# Single edits to a minibinder against uridine kinase

The target was uridine kinase from Bacillales, an enzyme that phosphorylates uridine.

Target sequence, possibly a single domain: MNRKQRIKEIANHIVKLNLTYPTRVGVSGITASGKTTFANELAEEIKKRGLPVTRASIDDFHNPRVIRYAKGKESERGYYEDAHDYTAFKERLLMPLGPNGNLQYETISHNLITDMPVHNEPLLATQNMILIVDGTFLLKKDVAYLFDYKIFVDTNFEIARKRGAKRETEAFGSYEEAEKMFLNRYHAACKMYIDEHNPKECANVIFKNSDLGNPEVIFHERA

The site combined charged and polar surfaces with small hydrophobic patches. Against it lay a 63-residue binder with three helices and a short C-terminal tail.

Starting binder sequence: MIEDLSPEERFRLFAALAARHDRAARSPDGSPRVRAAARRMMRRLAAIDPEVRELFRDMPFFE

Predicted starting complex, target first:
């Protein structure tokens, strides 16, 4: 079964939830797993069905640099714990779209480039809106319960590292320097995340993405 | 040439490219050509400008 058909299967499960409030879909995966591409493909499929879709990313909810780097710029623990403002993420995006929410939500709280907070007028959702959020550490236990449908994009660490390091070779000066960055920071943080929160266990779907053209899908009963 | 830009001009270019990438990444079709072009230029800026490289490390386009 090809990639398009696997994504259609997942979209079918999401649409069948038929909630009376927006459906909040979380897409997690390790760095360079392909989670953002997958989230966009899923959003396109659902939008083709005539449903309103909003895309968001936890990366628009970063903490200020002073907090992000408090444990050191190179700290994998600091990246894992301090990169994102989970309070703003929950209060400004997820909770307003939940069963008791007022449908007034925000998709950004912090501009990573300017390192300044963002204070936009809230957007207004409809009750049939599908929110698709991607992010590396989305299925931390104190956040995961807010998603109505949870997807883990499962790419082998070695494959993700090689893809990521090859792509970032120029930016980091060499393949070897890019690979060190993945091993020592990005994927080291992802291993902490997996060890501490076991995100595959709570996911409704595991999307095996190591072979991009021939993905596999494992559907779980409610976690 | 991006080497001819001032550090301030490189920063502004990087910010514009990051904004374009983010808008494209949020579209339902993902706009992969737009994202790839923006990432390619952002990577070139990071390769020649250490301050841009610091920003690049935290960016959300590592997919």
């Amino acid at each position: 079964m090809n990639r398009k058909q696997r994504i259609k299967e997942i979209a079918n499960h999401i649409v069948k939830l038929n909630l009376t409030y927006p459906t909040r879909v979380g897409v997690s995966g390790i760095t360079a797993s392909g989670k953002t591409t997958f989230a966009n493909e899923l959003a396109e499929e659902i939008k083709k069905r005539g449903l309103p879709v909003t895309r968001a990313s936890i990366d628009d909810f970063h903490n200020p640099r002073v907090i992000r780097y408090a444990k050191g710029k190179e700290s994998e623990r600091g990246y894992y714990e301090d990169a994102h403002d989970y309070t703003a993420f929950k209060e400004r995006l997820l909770m307003p779209l939940g069963p008791n929410g007022n449908l007034q939500y925000e998709t950004i709280s912090h501009n990573l480039i300017t390192d300044m907070p963002v204070h936009n007028e809230p957007l207004l959702a409809t009750q049939n809106m599908i929110l698709i959020v991607d992010g590396t550490f989305l299925l931390k236990k104190d956040v995961a319960y807010l998603f109505d449908y949870k997807i883990f994009v499962d790419t082998n660490f070695e494959i993700a590292r090689k893809r990521g390091a090859k792509r970032e070779t120029e930016a980091f000066g060499s393949y070897e320097e890019a690979e060190k960055m993945f091993l020592n920071r990005y994927h080291a943080a992802c291993k902490m995340y997996i060890d501490e929160h076991n995100p595959k266990e709570c996911a409704n779907v595991i999307f095996k993405n190591s072979d991009l053209g021939n993905p596999e899908v494992i559907f779980h009963e409610r976690a | 040439m991006i080497e001819d830009l001032s550090p301030e001009e490189r920063f502004r270019l990087f910010a514009a490219l990051a904004a374009r990438h983010d808008r494209a990444a949020r579209s339902p079709d993902g706009s992969p050509r737009v994202r790839a072009a923006a990432r390619r230029m952002m990577r070139r800026l990071a390769a020649i400008d250490p301050e841009v490289r610091e920003l690049f490390r935290d960016m959300p386009f590592f997919e």

The binder's first helix rested on target I113, its second and third helices met the target helix bearing R167 to F172, and its tail reached target T31 to T37. All structures and binding changes described here were computed, and none was measured. Each variant added one edit to the best design so far.

## P32D

P32D placed an acid in the binder's second helix, where the proline had no lasting contact with the target. Following this edit, the binder was predicted to bind about as tightly as the starting design. The aspartate found no steady partner either, suggesting that the position contributed little. Proline was retained.

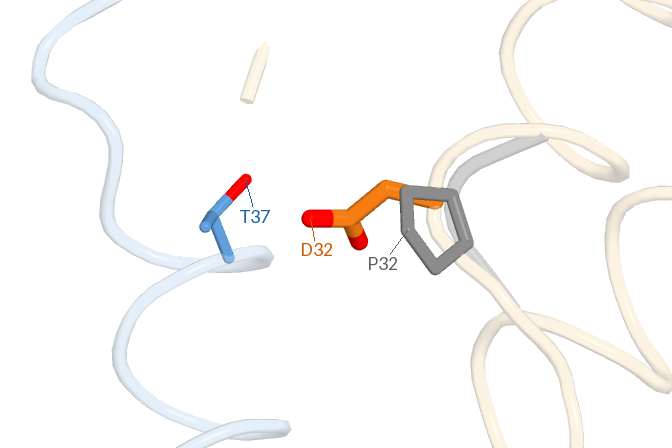
P32D is shown with target T37, with the old side chain in gray, the new one in orange and the target residue in blue. Dashes in these pictures mark polar contacts in a single prediction; the text goes by what most predictions agree on, which may be fewer bonds.

## F56Y

F56Y added a hydroxyl to a ring in the binder's third helix that lay against target E168, A171 and F172. Relative to the best design so far, the predicted outcome was a gain. Tyrosine preserved those contacts and formed a hydrogen bond to E168. It probably suited this mixed surface because its ring covered the nonpolar atoms while its hydroxyl engaged the carboxylate. The edit was carried forward.

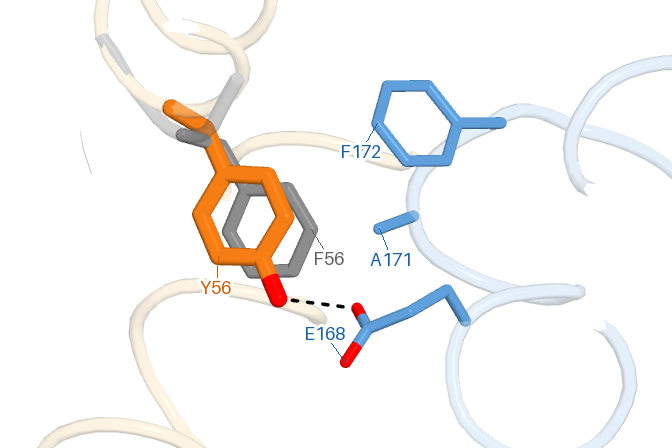
F56Y is shown with target E168, A171 and F172.

## R53V

R53V shortened a third-helix arginine that hydrogen-bonded to the backbone of target A171 and leaned on target F172. The edit was computed to be unfavorable for binding. Valine only grazed A171, and the binder shifted, gaining contacts through its first helix but losing the salt bridge from binder R43 to target E168. Arginine's reach may have helped to hold the binder in register, and it was kept.

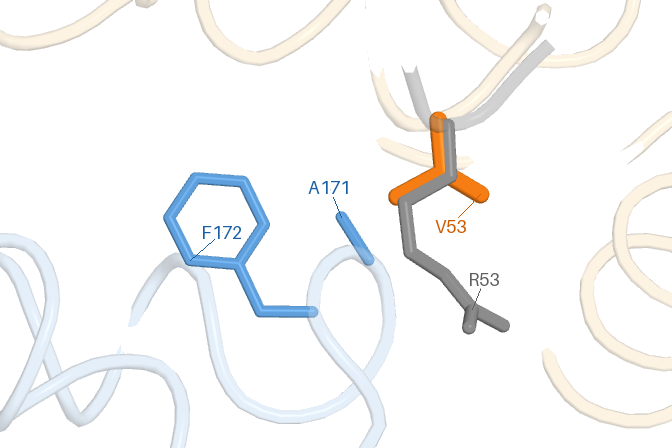
R53V is shown with target A171 and F172.

## P28G

P28G removed the proline ring from a binder loop, where it had brushed target V53. All told, the variant was predicted to bind no differently. Glycine made only glancing contacts with target K47, V53, T54 and R55, so neither residue appeared to supply much binding here. The edit was not adopted.

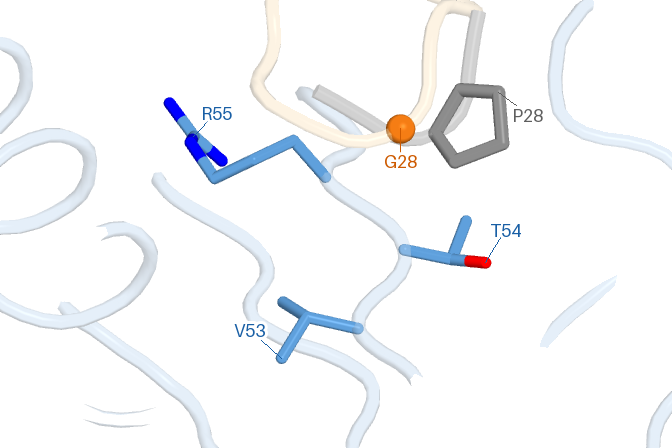
P28G is shown with target V53, T54 and R55.

## R57I

R57I replaced a third-helix arginine that paired with target E74, lay against F172 and M181, and hydrogen-bonded through its backbone to Y186. It also sat near the like charge of target R185. After the edit, the binder was expected to bind about as tightly as the best design so far.

Isoleucine kept the nonpolar contacts and made backbone hydrogen bonds to both R185 and Y186, while binder P28 gained contact with target R55. Relief from repulsion may have offset the lost salt bridge. Arginine remained in place.

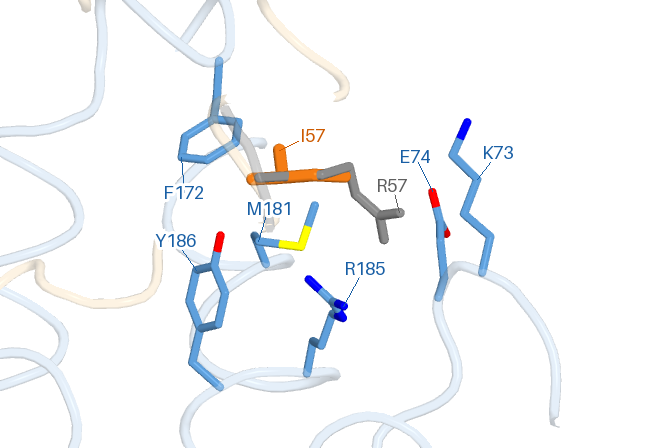
R57I is shown with target E74, F172, M181, R185 and Y186.

## D58T

D58T neutralized a third-helix aspartate that formed salt bridges with target R68 and R185 and a hydrogen bond with target Y69. The modelled result was a loss of binding strength. Threonine touched target R65 and Y69 and made backbone hydrogen bonds to R68 and Y69, but the salt bridges disappeared. The binder also moved, separating its F11 from target I113. A neutral hydroxyl was probably a poor substitute for a carboxylate between arginines, and the edit was discarded.

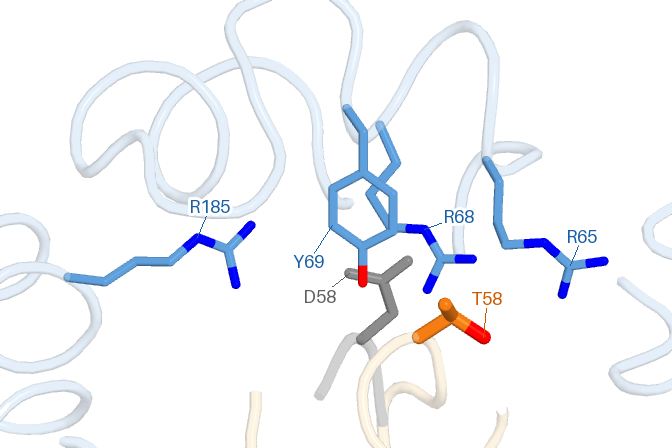
D58T is shown with target R65, R68, Y69 and R185.

## A46G

A46G removed a methyl group in the binder's second helix that rested on target A171. The edit was predicted to be strongly unfavorable. Glycine scarcely reached A171, although binder R53 gained contact with it. So small a change in contacts did not fully explain so large a loss, and glycine's tendency to destabilize helices may have added to the cost of the missing methyl. Alanine was retained.

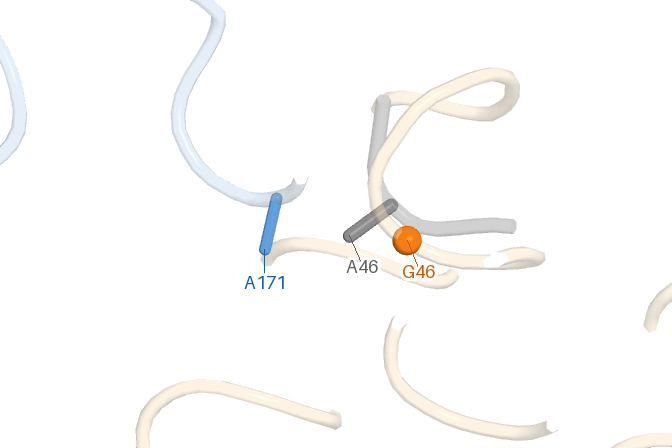
A46G is shown with target A171.

## R57Y

R57Y put an aromatic ring in place of the binder arginine that paired with target E74 and covered F172 and M181. Overall, this variant was computed to bind more weakly. Tyrosine kept the nonpolar contacts and the backbone bond to target Y186, but lost the salt bridge.

Isoleucine had given up the same bridge without penalty, so the likelier cause lay with the neighbors. Binder R53 and Y56 both lost contact with F172, and R53 lost its hydrogen bond to target A171, as though the ring had crowded them. The edit was set aside.

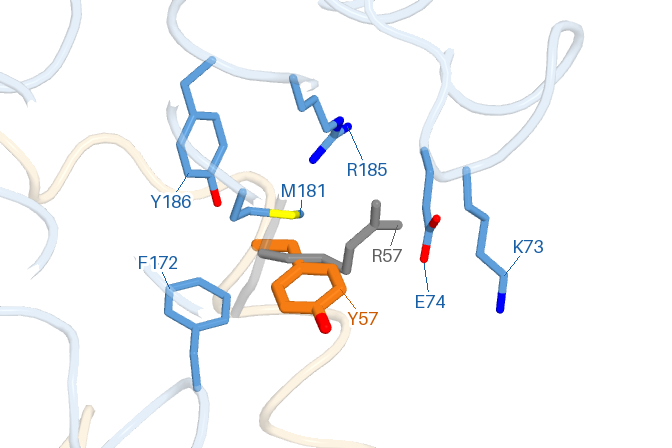
R57Y is shown with target E74, F172, M181, R185 and Y186.

## A47V

A47V enlarged a second-helix alanine that sat against target E170. Following this edit, the binder was predicted to bind far less tightly. It could not be placed reliably on the target, so no new contacts could be assigned. Valine branches next to the backbone and might have crowded the interface or strained the helix. Alanine stayed.

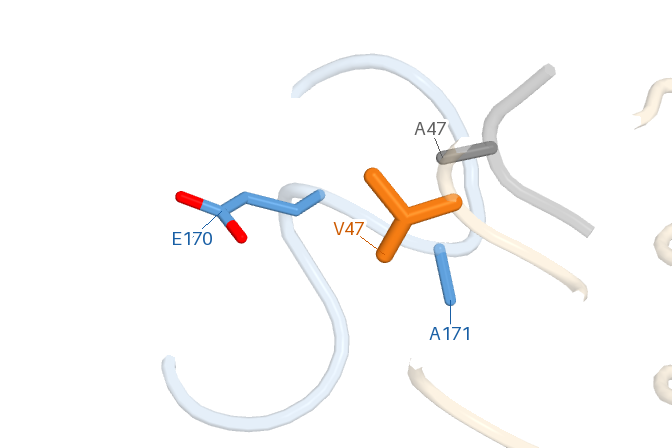
A47V is shown with target E170 and A171.

## A47L

A47L replaced the same alanine beside target E170 with a longer side chain. Against the best design so far, the predicted outcome was a loss, though a smaller one than with valine. Leucine still met E170, but binder R43 no longer lay against target E168. Together, the two variants suggested that space was limited, with leucine better tolerated because it branches farther out and favors helices. Alanine was again retained.

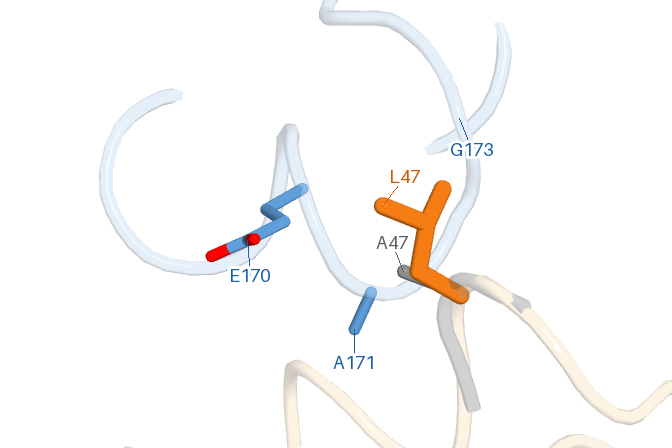
A47L is shown with target E170, A171 and G173.

## F62Q

F62Q substituted a polar amide for a ring in the binder's tail that contacted target T31, E168, F172 and Y186. The edit was modelled as favorable for binding. Glutamine had no persistent partner, and contacts from binder M59 to target L112 and from binder E63 to target T36 also lapsed. Farther away, binder P28 settled against target V53 and R55.

The local contacts did not explain the gain, although removing the ring may have let the binder seat better elsewhere. F62Q was carried forward alongside F56Y.

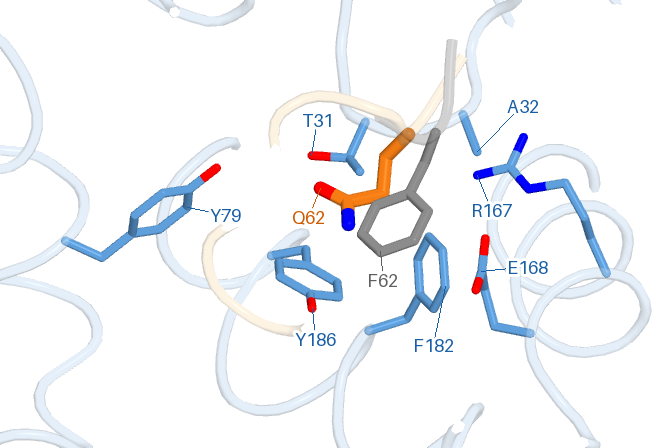
F62Q is shown with target T31, R167, E168 and Y186.

## E63D

E63D shortened the binder's terminal residue, whose backbone hydrogen-bonded to that of target K35. On balance, the variant was expected to bind no differently. Aspartate bonded instead to the backbone of target A32 and S33 and formed a salt bridge with target R167, while binder M59 regained target L112. The tail seemed to have several comparable arrangements. Glutamate was kept.

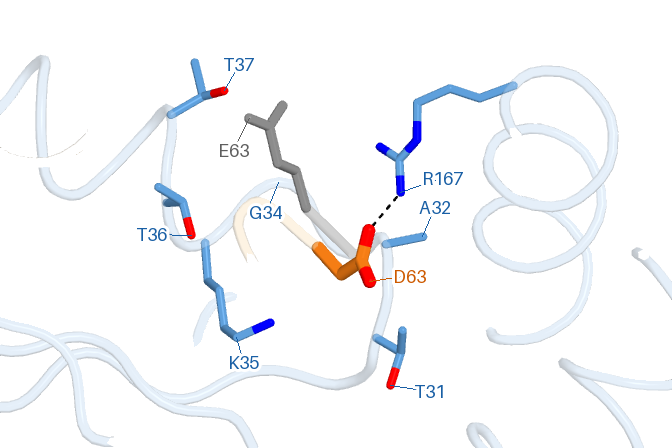
E63D is shown with target A32, K35 and R167.

## R35N

R35N exchanged a second-helix arginine, hydrogen-bonded to target T37, for a short neutral amide. With this edit, the binder was predicted to bind less tightly. Asparagine made no stable contact, probably for lack of reach. Although binder M59 gained contact with target L112, binder P28 withdrew from target A43 and R55, and binder R39 lost its salt bridge to target E168. The edit was dropped.

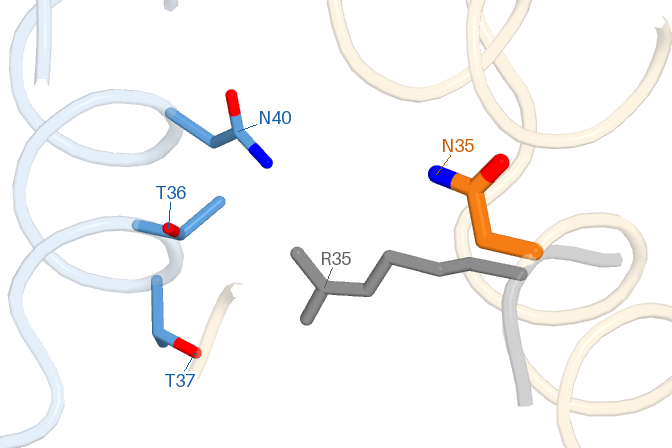
R35N is shown with target T36, T37 and N40.

## A25E

A25E introduced an acid in the binder's first helix, where alanine made backbone hydrogen bonds to target N40 and R55. The computed outcome for binding was a loss. Glutamate touched target T36, but those hydrogen bonds were gone and its carboxylate lay near target D134. Repulsion and added bulk probably outweighed the new contacts between binder F61 and target E168 and Y186. Alanine was kept.

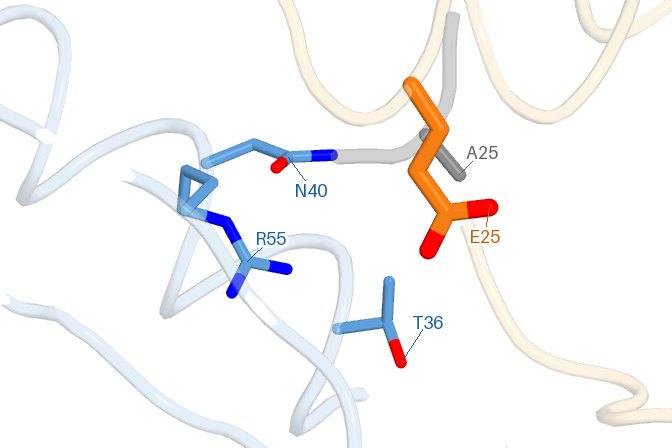
A25E is shown with target T36, N40 and R55.

## D22N

D22N converted a first-helix aspartate lying near target D60 into its amide. The edit was predicted to favor binding. Asparagine touched D60 only lightly, while binder R26 came to rest against that residue. The likely benefit was the removal of repulsion between neighboring acids with little change in shape. The edit was adopted.

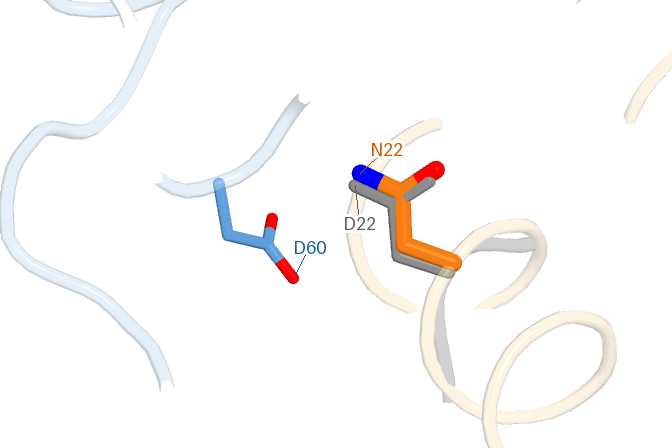
D22N is shown with target D60.

## The final design and the target's preferences

The best design overall combined F56Y, F62Q and D22N. It was predicted to bind far better than the starting design, and its interface was modelled with confidence.

Final binder sequence: MIEDLSPEERFRLFAALAARHNRAARSPDGSPRVRAAARRMMRRLAAIDPEVRELYRDMPFQE

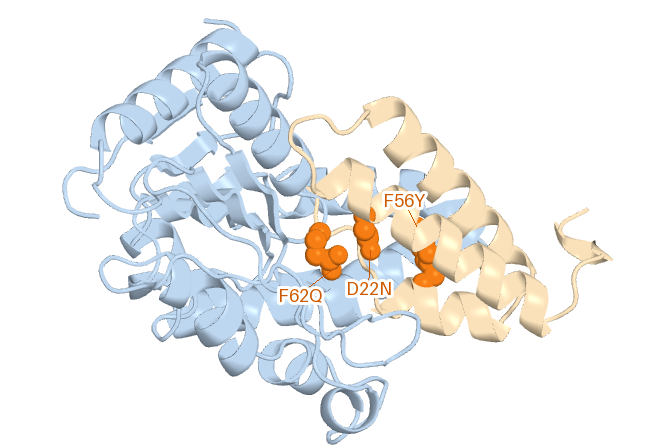
The final complex is shown with the target in pale blue, the binder in pale orange and the side chains that differ from the start as orange spheres.

The predictions favored a close fit to the target helix around E168 to F172. On the binder, this meant alanine at 46 and 47, a long hydrogen-bond donor at 53, and tyrosine at 56. They also favored an acid at binder 58 for target R68 and R185, arginine at binder 35 for target T37, and a small residue at binder 25. Neutral amides were preferred at binder 22, beside target D60, and, for less clear reasons, at 62. Binder F11, F14 and A18 covered target I113, although no edit tested them.

Binder positions 28, 32 and 63 tolerated the substitutions tried, and 57 accepted isoleucine. The predictions argued most strongly against glycine at 46 and valine at 47. They also disfavored leucine at 47, tyrosine at 57, shortening the arginines at 35 and 53, neutralizing 58, and placing acids near target D60 or D134.